# Nanobody recognition of a Chthoniobacter flavus TPR_2 repeat protein

The target was the tetratricopeptide TPR_2 repeat protein of Chthoniobacter flavus, possibly a single domain of it.

Target sequence: MRLAPEASLGWLILGIVQYDRTRYDNALASLAQAAVLDPRNAMVHQYLGVTIGQKGWYSGAEDEMRKAIELDPSYAQAHFNLAVFYLQRNPPAVELARRHYERALELGAAPDPDVEKSLTPPKQ

Starting nanobody, numbered sequentially along the chain: QVQLQESGGGLVQAGGSLRLSCAASERILSNLNVGWFRQGPGKEREFAAAIRKIFGSTYYADSVKGRFTISRDNDKNTVYLQMNSLKPDDTAVYYCAAGLPWGPFRADDESQYNYWGQGTQVTVSS

Predicted structure:
């Protein structure tokens, strides 16, 4: 397969616009094409992950967020969203979520009361 | 483009109730954070209430807490704002707003909301 980073950018931008307009099936197709053409773009994987997560496919969304973080370990939004995906598991993966949430805060993400509540065990 | 439409506004006596509805041009509200903002005569627009998609949590401005209830009906793809014990100070244009559900959420921050309705007038007479 031939990589094409400049063409990938076009698909990424289209996918972001489609995602913002809640056209999630279209966004998924565009972002998948962006990933084929430039599979080492962390932003492509972050948007692919939230688009997959919007469709309820949380295992795939986690995989994409982990890939975004592998490509850019300082990607605050990817750490935050991965923490949320870990909390969507049944049962929630609380300690994994805590690790990534704390990393997101270190990277400048704003504190989130719902995440913090979910990370705090109920008092016995 | 997603278009939001508010309904249910009108004239009501102090102490009365109204229920506002927010619907979208597509069946997408069940997948978004949804908030209600209001702008009274001569005032800046202010936060009233919100419901978050991911956690299902609800948020209220102090001025409406205990009197207003936000809820979501996924079957009808509609968000409601039940307004009880209305006061003349609640007179405003009420706007429905919706935002993407991922990322940190600050319910009273207008920049968190990507789509806005045109507003519905609520007038509370004494």
């Amino acid at each position: 397969m031939r990589l094409a980073p400049e063409a990938s950018l076009g698909w990424l931008i289209l996918g972001i616009v489609q995602y913002d307009r809640t056209r999630y099936d279209n966004a998924l197709a565009s972002l998948a094409q962006a990933a084929v053409l430039d599979p080492r773009n962390a932003m492509v994987h972050q948007y692919l992950g939230v688009t997959i997560g919007q469709k309820g496919w949380y295992s795939g969304a986690e995989d994409e967020m982990r890939k975004a973080i592998e490509l850019d370990p300082s990607y605050a939004q990817a750490h935050f969203n991965l923490a949320v995906f870990y909390l969507q598991r049944n049962p929630p993966a609380v300690e994994l979520a805590r690790r990534h949430y704390e990393r997101a805060l270190e990277l400048g993400a704003a504190p989130d009361p719902d995440v913090e509540k979910s990370l705090t065990p109920p008092k016995q | 483009q997603v278009q939001l439409q508010e309904s249910g506004g009108g004239l009501v006596q102090a102490g009365g109730s109204l229920r506002l509805s927010c619907a979208a041009s597509e069946r997408i509200l069940s997948n978004l954070n949804v908030g209600w903002f209001r702008q009274g005569p001569g005032k800046e627009r202010e936060f009233a209430a919100a419901i978050r998609k991911i956690f299902g949590s609800t948020y209220y401005a102090d001025s409406v807490k205990g009197r207003f209830t936000i809820s979501r009906d996924n079957d009808k793809n509609t968000v409601y704002l039940q307004m009880n014990s209305l006061k003349p100070d609640d007179t405003a244009v009420y706007y429905c707003a919706a935002g993407l559900p991922w990322g940190p959420f600050r319910a009273d921050d207008e920049s968190q909301y990507n789509y806005w309705g045109q507003g519905t007038q609520v007038t509370v007479s004494s």

All structures were computer models, and their binding outcomes were predicted rather than measured.

1. The first round changed I to D at position 54 and S to A at position 57, giving a large predicted loss. In the binder's CDR2, I54 had grazed target V84 and Q88, while S57 had hydrogen-bonded to target D114. The variant could not be placed reliably. A charge near valine or the missing hydroxyl could have been responsible, and the starting design remained the current lead.

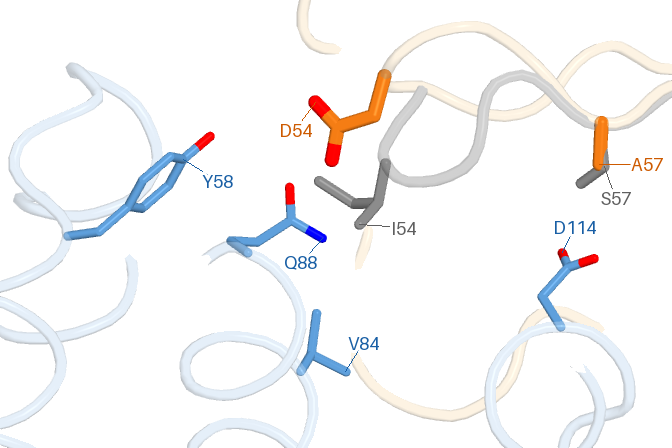
I to D at position 54 and S to A at position 57, overlaid on the earlier pose near target V84, Q88 and D114, with old side chains gray, new ones orange and target residues blue. The close-ups each come from a single predicted structure, whose polar contacts are dashed; some don't hold up in repeat predictions, and the text doesn't count them.

2. With F to I at position 55 and G to S at position 103, predicted affinity decreased sharply. The binder's F55 ring had rested against target D114 and V115, and the backbone of G103, in CDR3, had hydrogen-bonded to target N81. No dependable pose emerged to show which change mattered, and neither was kept.

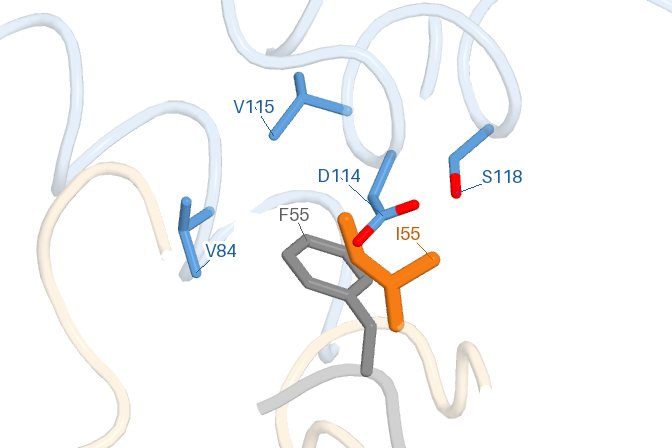
F to I at position 55, beside target V84, D114 and V115.

3. A variant carrying R to K at position 52 and P to F at position 104 underperformed badly in silico and was dropped. Binder R52 had formed salt bridges with target D112 and D114, and P104 had lain against target F80. Lysine retains the charge but may bridge carboxylates less well, although the uncertain pose left this untested.

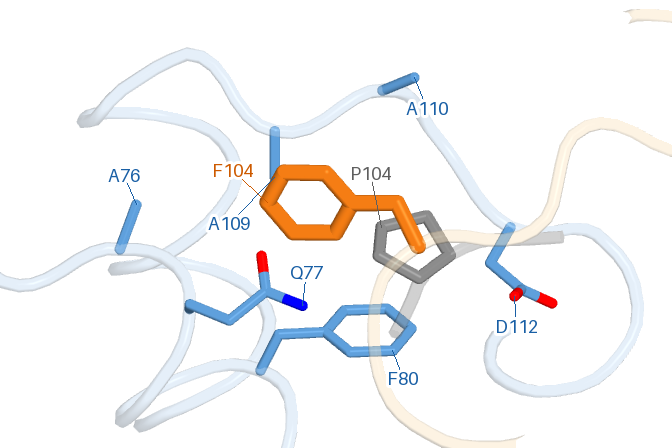
P to F at position 104, near target F80, A110 and D112.

4. Changing P to Y at position 104 alone produced a predicted loss, so the current lead stood. The new complex was too uncertain to interpret. Proline is compact and restrains the backbone, and either property may have suited its place against target F80.

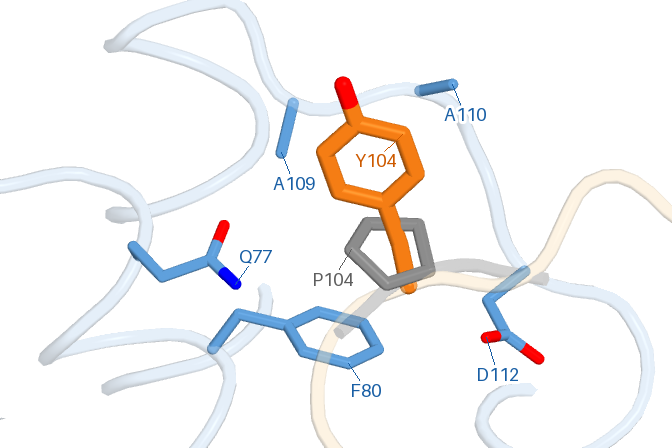
P to Y at position 104, near target Q77, F80 and A110.

5. Predicted affinity decreased with W to I at position 102, which was rejected. This CDR3 tryptophan had covered target V50, G53, V84 and F85 and hydrogen-bonded to Q54. Isoleucine reached only target Y19 and V50, and binder G103 lost its bond to target N81. Despite new packing elsewhere, the smaller side chain apparently left this largely hydrophobic helical surface poorly filled.

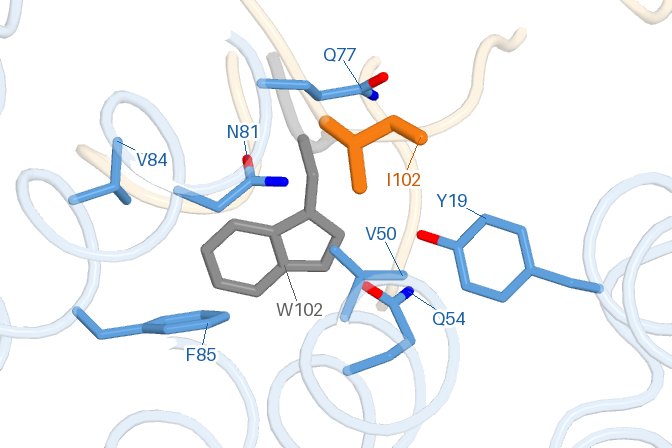
W to I at position 102, among target Y19, V50, Q54 and F85.

6. The change of Y to V at position 115 left predicted affinity essentially unchanged and was not adopted. The CDR3 tyrosine had hydrogen-bonded to the backbone of target D20 and R21 and leaned on T22. Valine made no lasting contact, suggesting that those interactions contributed little.

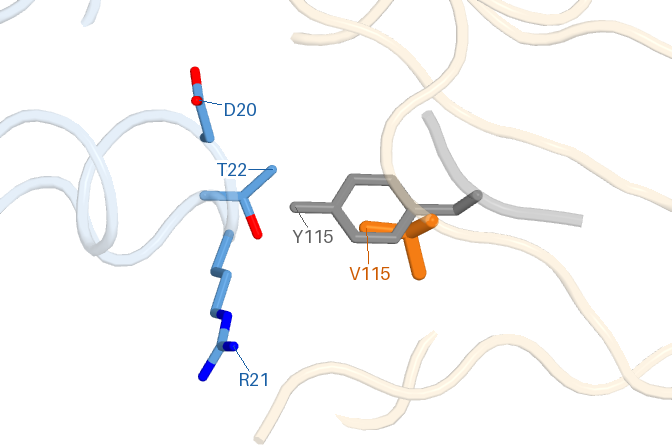
Y to V at position 115, beside target D20, R21 and T22.

7. The variant with I to T at position 28 outperformed the current lead in silico and replaced it. The CDR1 isoleucine had touched T22 in a target loop, whereas threonine had no consistent partner. Binder Y115 also lost its packing against T22. The contacts did not explain the gain.

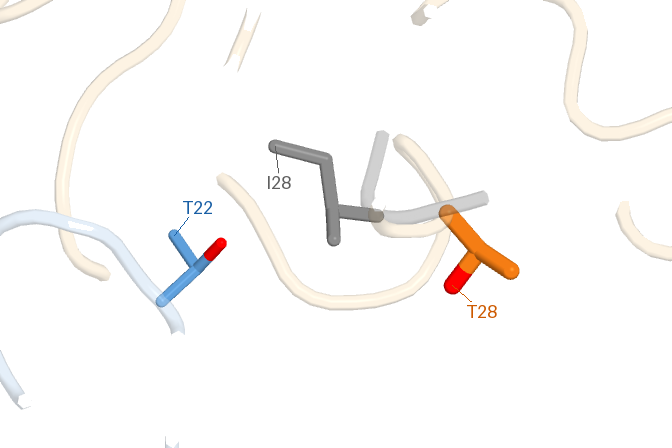
I to T at position 28, next to target T22.

8. Combining N to Q at position 31 with F to L at position 55 brought a large predicted loss, and both were discarded. Binder N31, in CDR1, had used its backbone to bond to target Q54, while F55 had covered target V84, D114 and V115. No trustworthy pose was obtained. As in round 2, losing the ring was a plausible but unisolated cause.

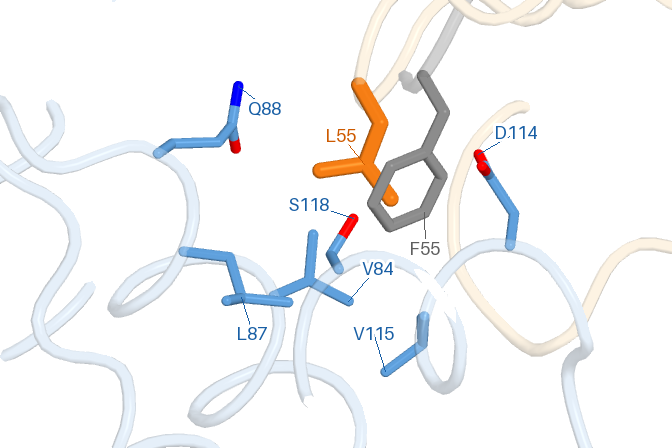
F to L at position 55, near target V84, L87, D114 and V115.

9. With I to F at position 54 and L to D at position 100, predicted affinity increased greatly, and the variant became the current lead. Phenylalanine packed against target V84 and Q88, which isoleucine had only brushed. In CDR3, leucine had lain against target Y19 and D20; aspartate stayed against Y19 and added a hydrogen bond to it. Binder T28 gained a bond to target T22, and binder N31 added contacts with target Y24 and Q54, although binder W102 lost its Q54 bond and V84 packing. Fuller packing and the new polar pairings may both have helped.

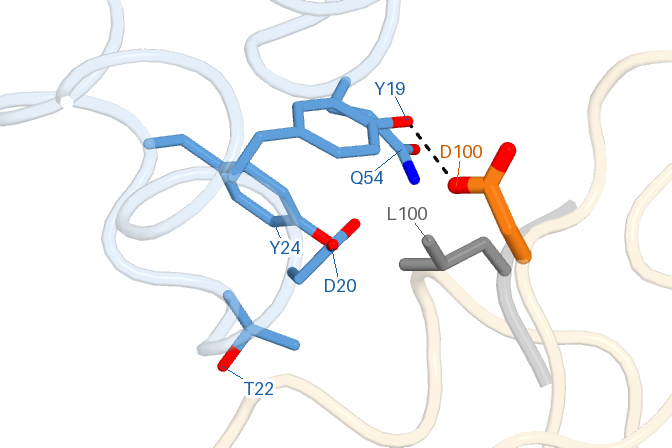
L to D at position 100, near target Y19, D20 and Y24.

10. Introducing S to R at position 57 and N to R at position 114 made no appreciable difference in silico, and the current lead stayed. Binder R57 replaced serine's hydrogen bond to target D114 with a salt bridge, but approached the like-charged target K117. Binder R114 reached target D20, where asparagine had lacked a stable partner. Attraction and repulsion may have cancelled.

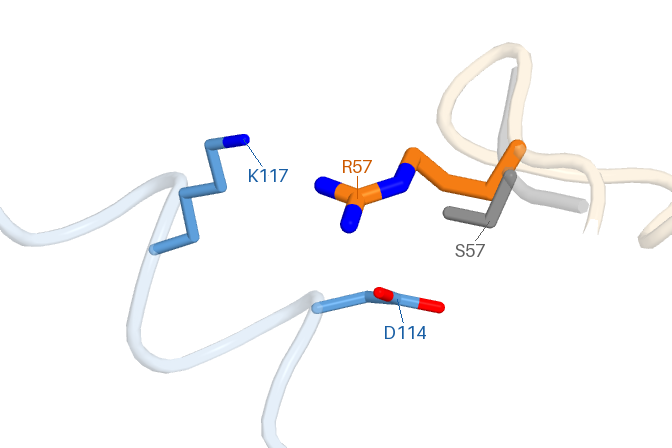
S to R at position 57, near target D114 and K117.

11. Next came F to S at position 54 and R to F at position 106, a large predicted loss that was not carried forward. Serine scarcely reached target V84 and Q88, where the ring had packed. Binder F106, in CDR3, met target A110 where arginine had made no regular contact, but binder P104 lost that same partner and binder W102 lost its packing on target N81. Either change could have loosened the fit.

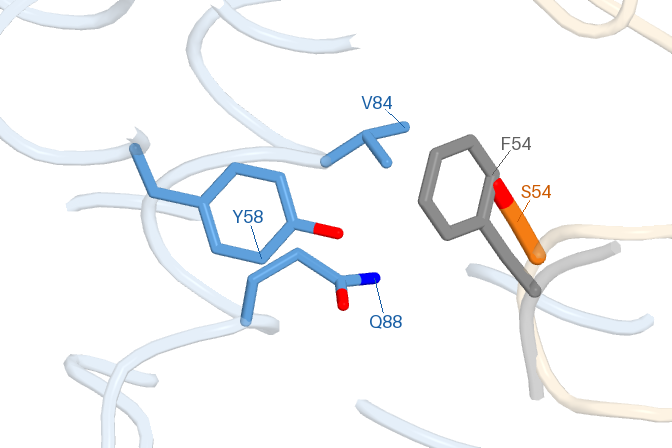
F to S at position 54, facing target Y58, V84 and Q88.

12. Together, W to F at position 102 and G to L at position 103 gave a predicted gain and became part of the current lead. Phenylalanine preserved tryptophan's packing on target V50, G53, Q54, N81 and F85, without its hydrogen bonds to Y19 and the V50 backbone. Leucine gave up glycine's backbone bond to target N81 and only skimmed F80, N81 and D112. These contacts did not account for the gain, but comparison with round 5 suggested that aromatic coverage mattered more than hydrogen bonding at position 102.

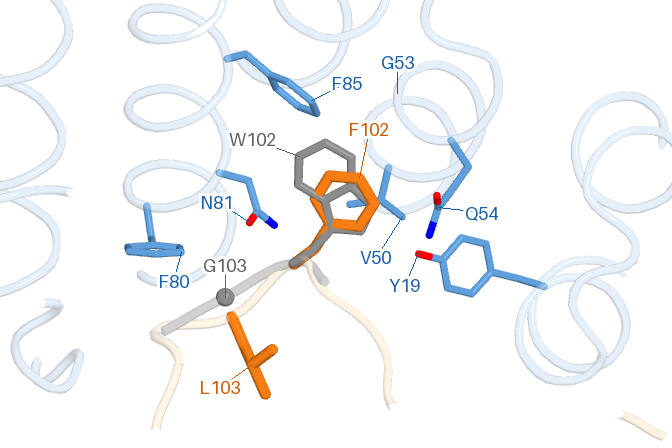
W to F at position 102 and G to L at position 103, among target V50, Q54, F80, N81 and F85.

13. Predicted affinity fell steeply with D to N at position 100 and P to R at position 104, and the pair was set aside. Asparagine still touched target Y19 but hydrogen-bonded to Y24 instead. Arginine retained proline's contact with target A110 while losing F80. In CDR1, binder T28 lost its hold on target T22 as binder R27 bonded there, close to the like-charged target R23. The result was consistent with a preference for proline, without isolating it.

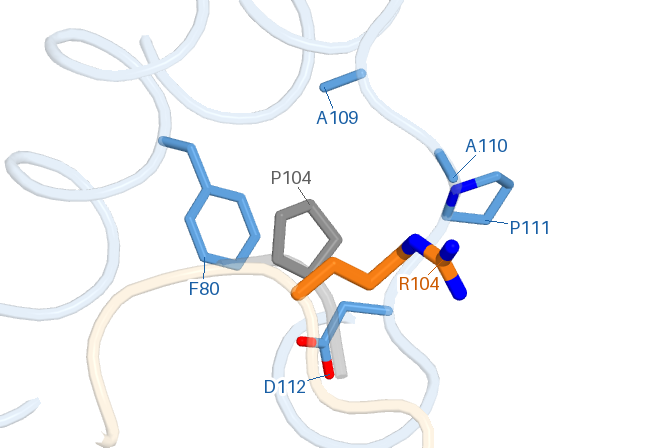
P to R at position 104, near target F80, A110 and D112.

14. The pairing of Y to L at position 59 with F to I at position 105 underperformed by a wide margin in silico, leaving the current lead in place. Binder Y59, in CDR2, had hydrogen-bonded to target D114, and the F105 backbone, in CDR3, to target D112. Neither replacement held a contact. Leucine lacked the hydroxyl, while isoleucine may have shifted the backbone away from this acidic patch.

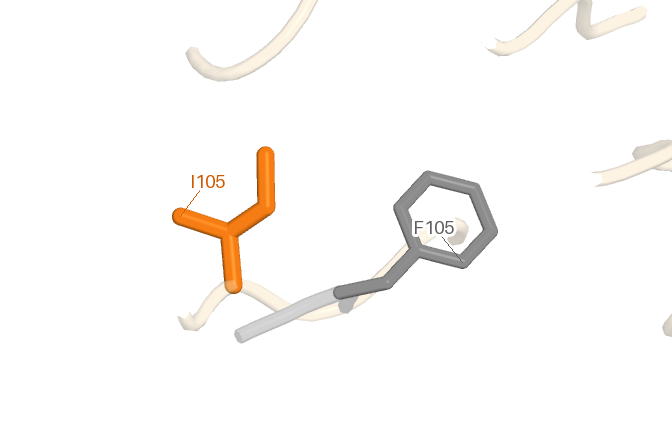
F to I at position 105, with the old binder overlaid on the new pose and no target residue near enough to draw.

15. Changing E to D at position 26 and F to S at position 54 resulted in a predicted loss, and neither was retained. The CDR1 glutamate had formed a salt bridge with target R23, which the shorter aspartate hardly reached. Serine again surrendered the packing on target V84 and Q88. Both losses plausibly contributed, despite a new backbone bond from binder F102 to target Q77.

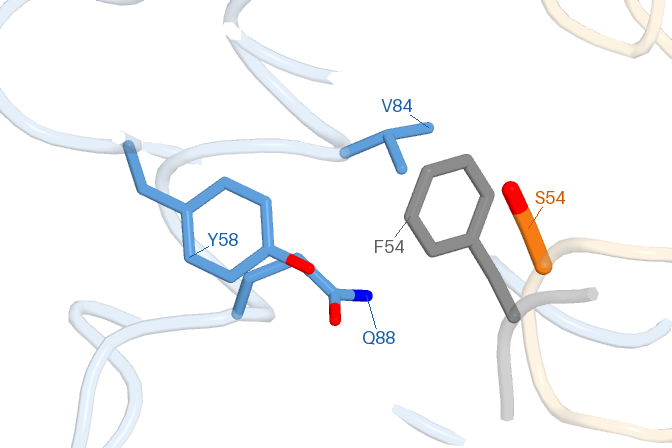
F to S at position 54, beside target V84 and Q88.

The best design overall came from round 12 and far outperformed the start in silico, with a confidently modelled interface. It carried I to T at position 28, I to F at position 54, L to D at position 100, W to F at position 102 and G to L at position 103.

Final sequence: QVQLQESGGGLVQAGGSLRLSCAASERTLSNLNVGWFRQGPGKEREFAAAIRKFFGSTYYADSVKGRFTISRDNDKNTVYLQMNSLKPDDTAVYYCAAGDPFLPFRADDESQYNYWGQGTQVTVSS

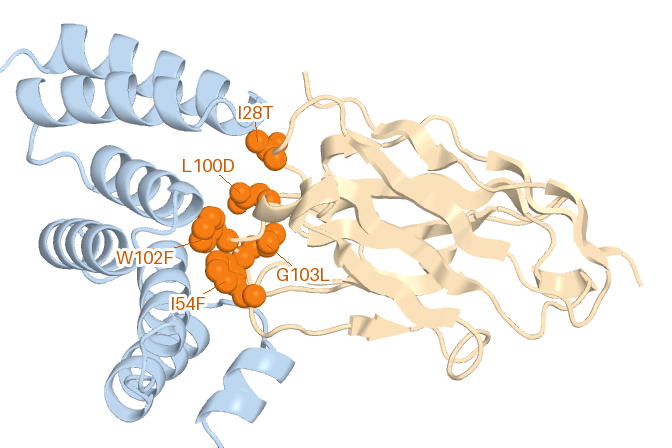
The final complex, with the target pale blue, the binder pale orange and side chains differing from the start as orange spheres.

The predictions favored aromatic coverage of the target's helices: binder F102 over V50, G53 and F85, binder F54 against V84 and Q88, and binder F55 across V84, L87 and V115. They also favored the binder's compact P104 against target F80 and A110. Polar partners completed the modelled interface, with binder R52, S57, Y59 and the F105 backbone meeting target D112 and D114. Binder D100 paired with target Y19, N31 with target Q54, T28 with target T22, and E26 with target R23, while binder Y115 appeared dispensable.

The clearest things to avoid were isoleucine at binder position 102 and tyrosine at 104, each unfavorable by itself in the predictions. Paired changes also cautioned, less conclusively, against small polar residues at 54, aliphatic residues at 55, other bulky residues at 104, and removing hydrogen-bond donors from the target's acidic patch.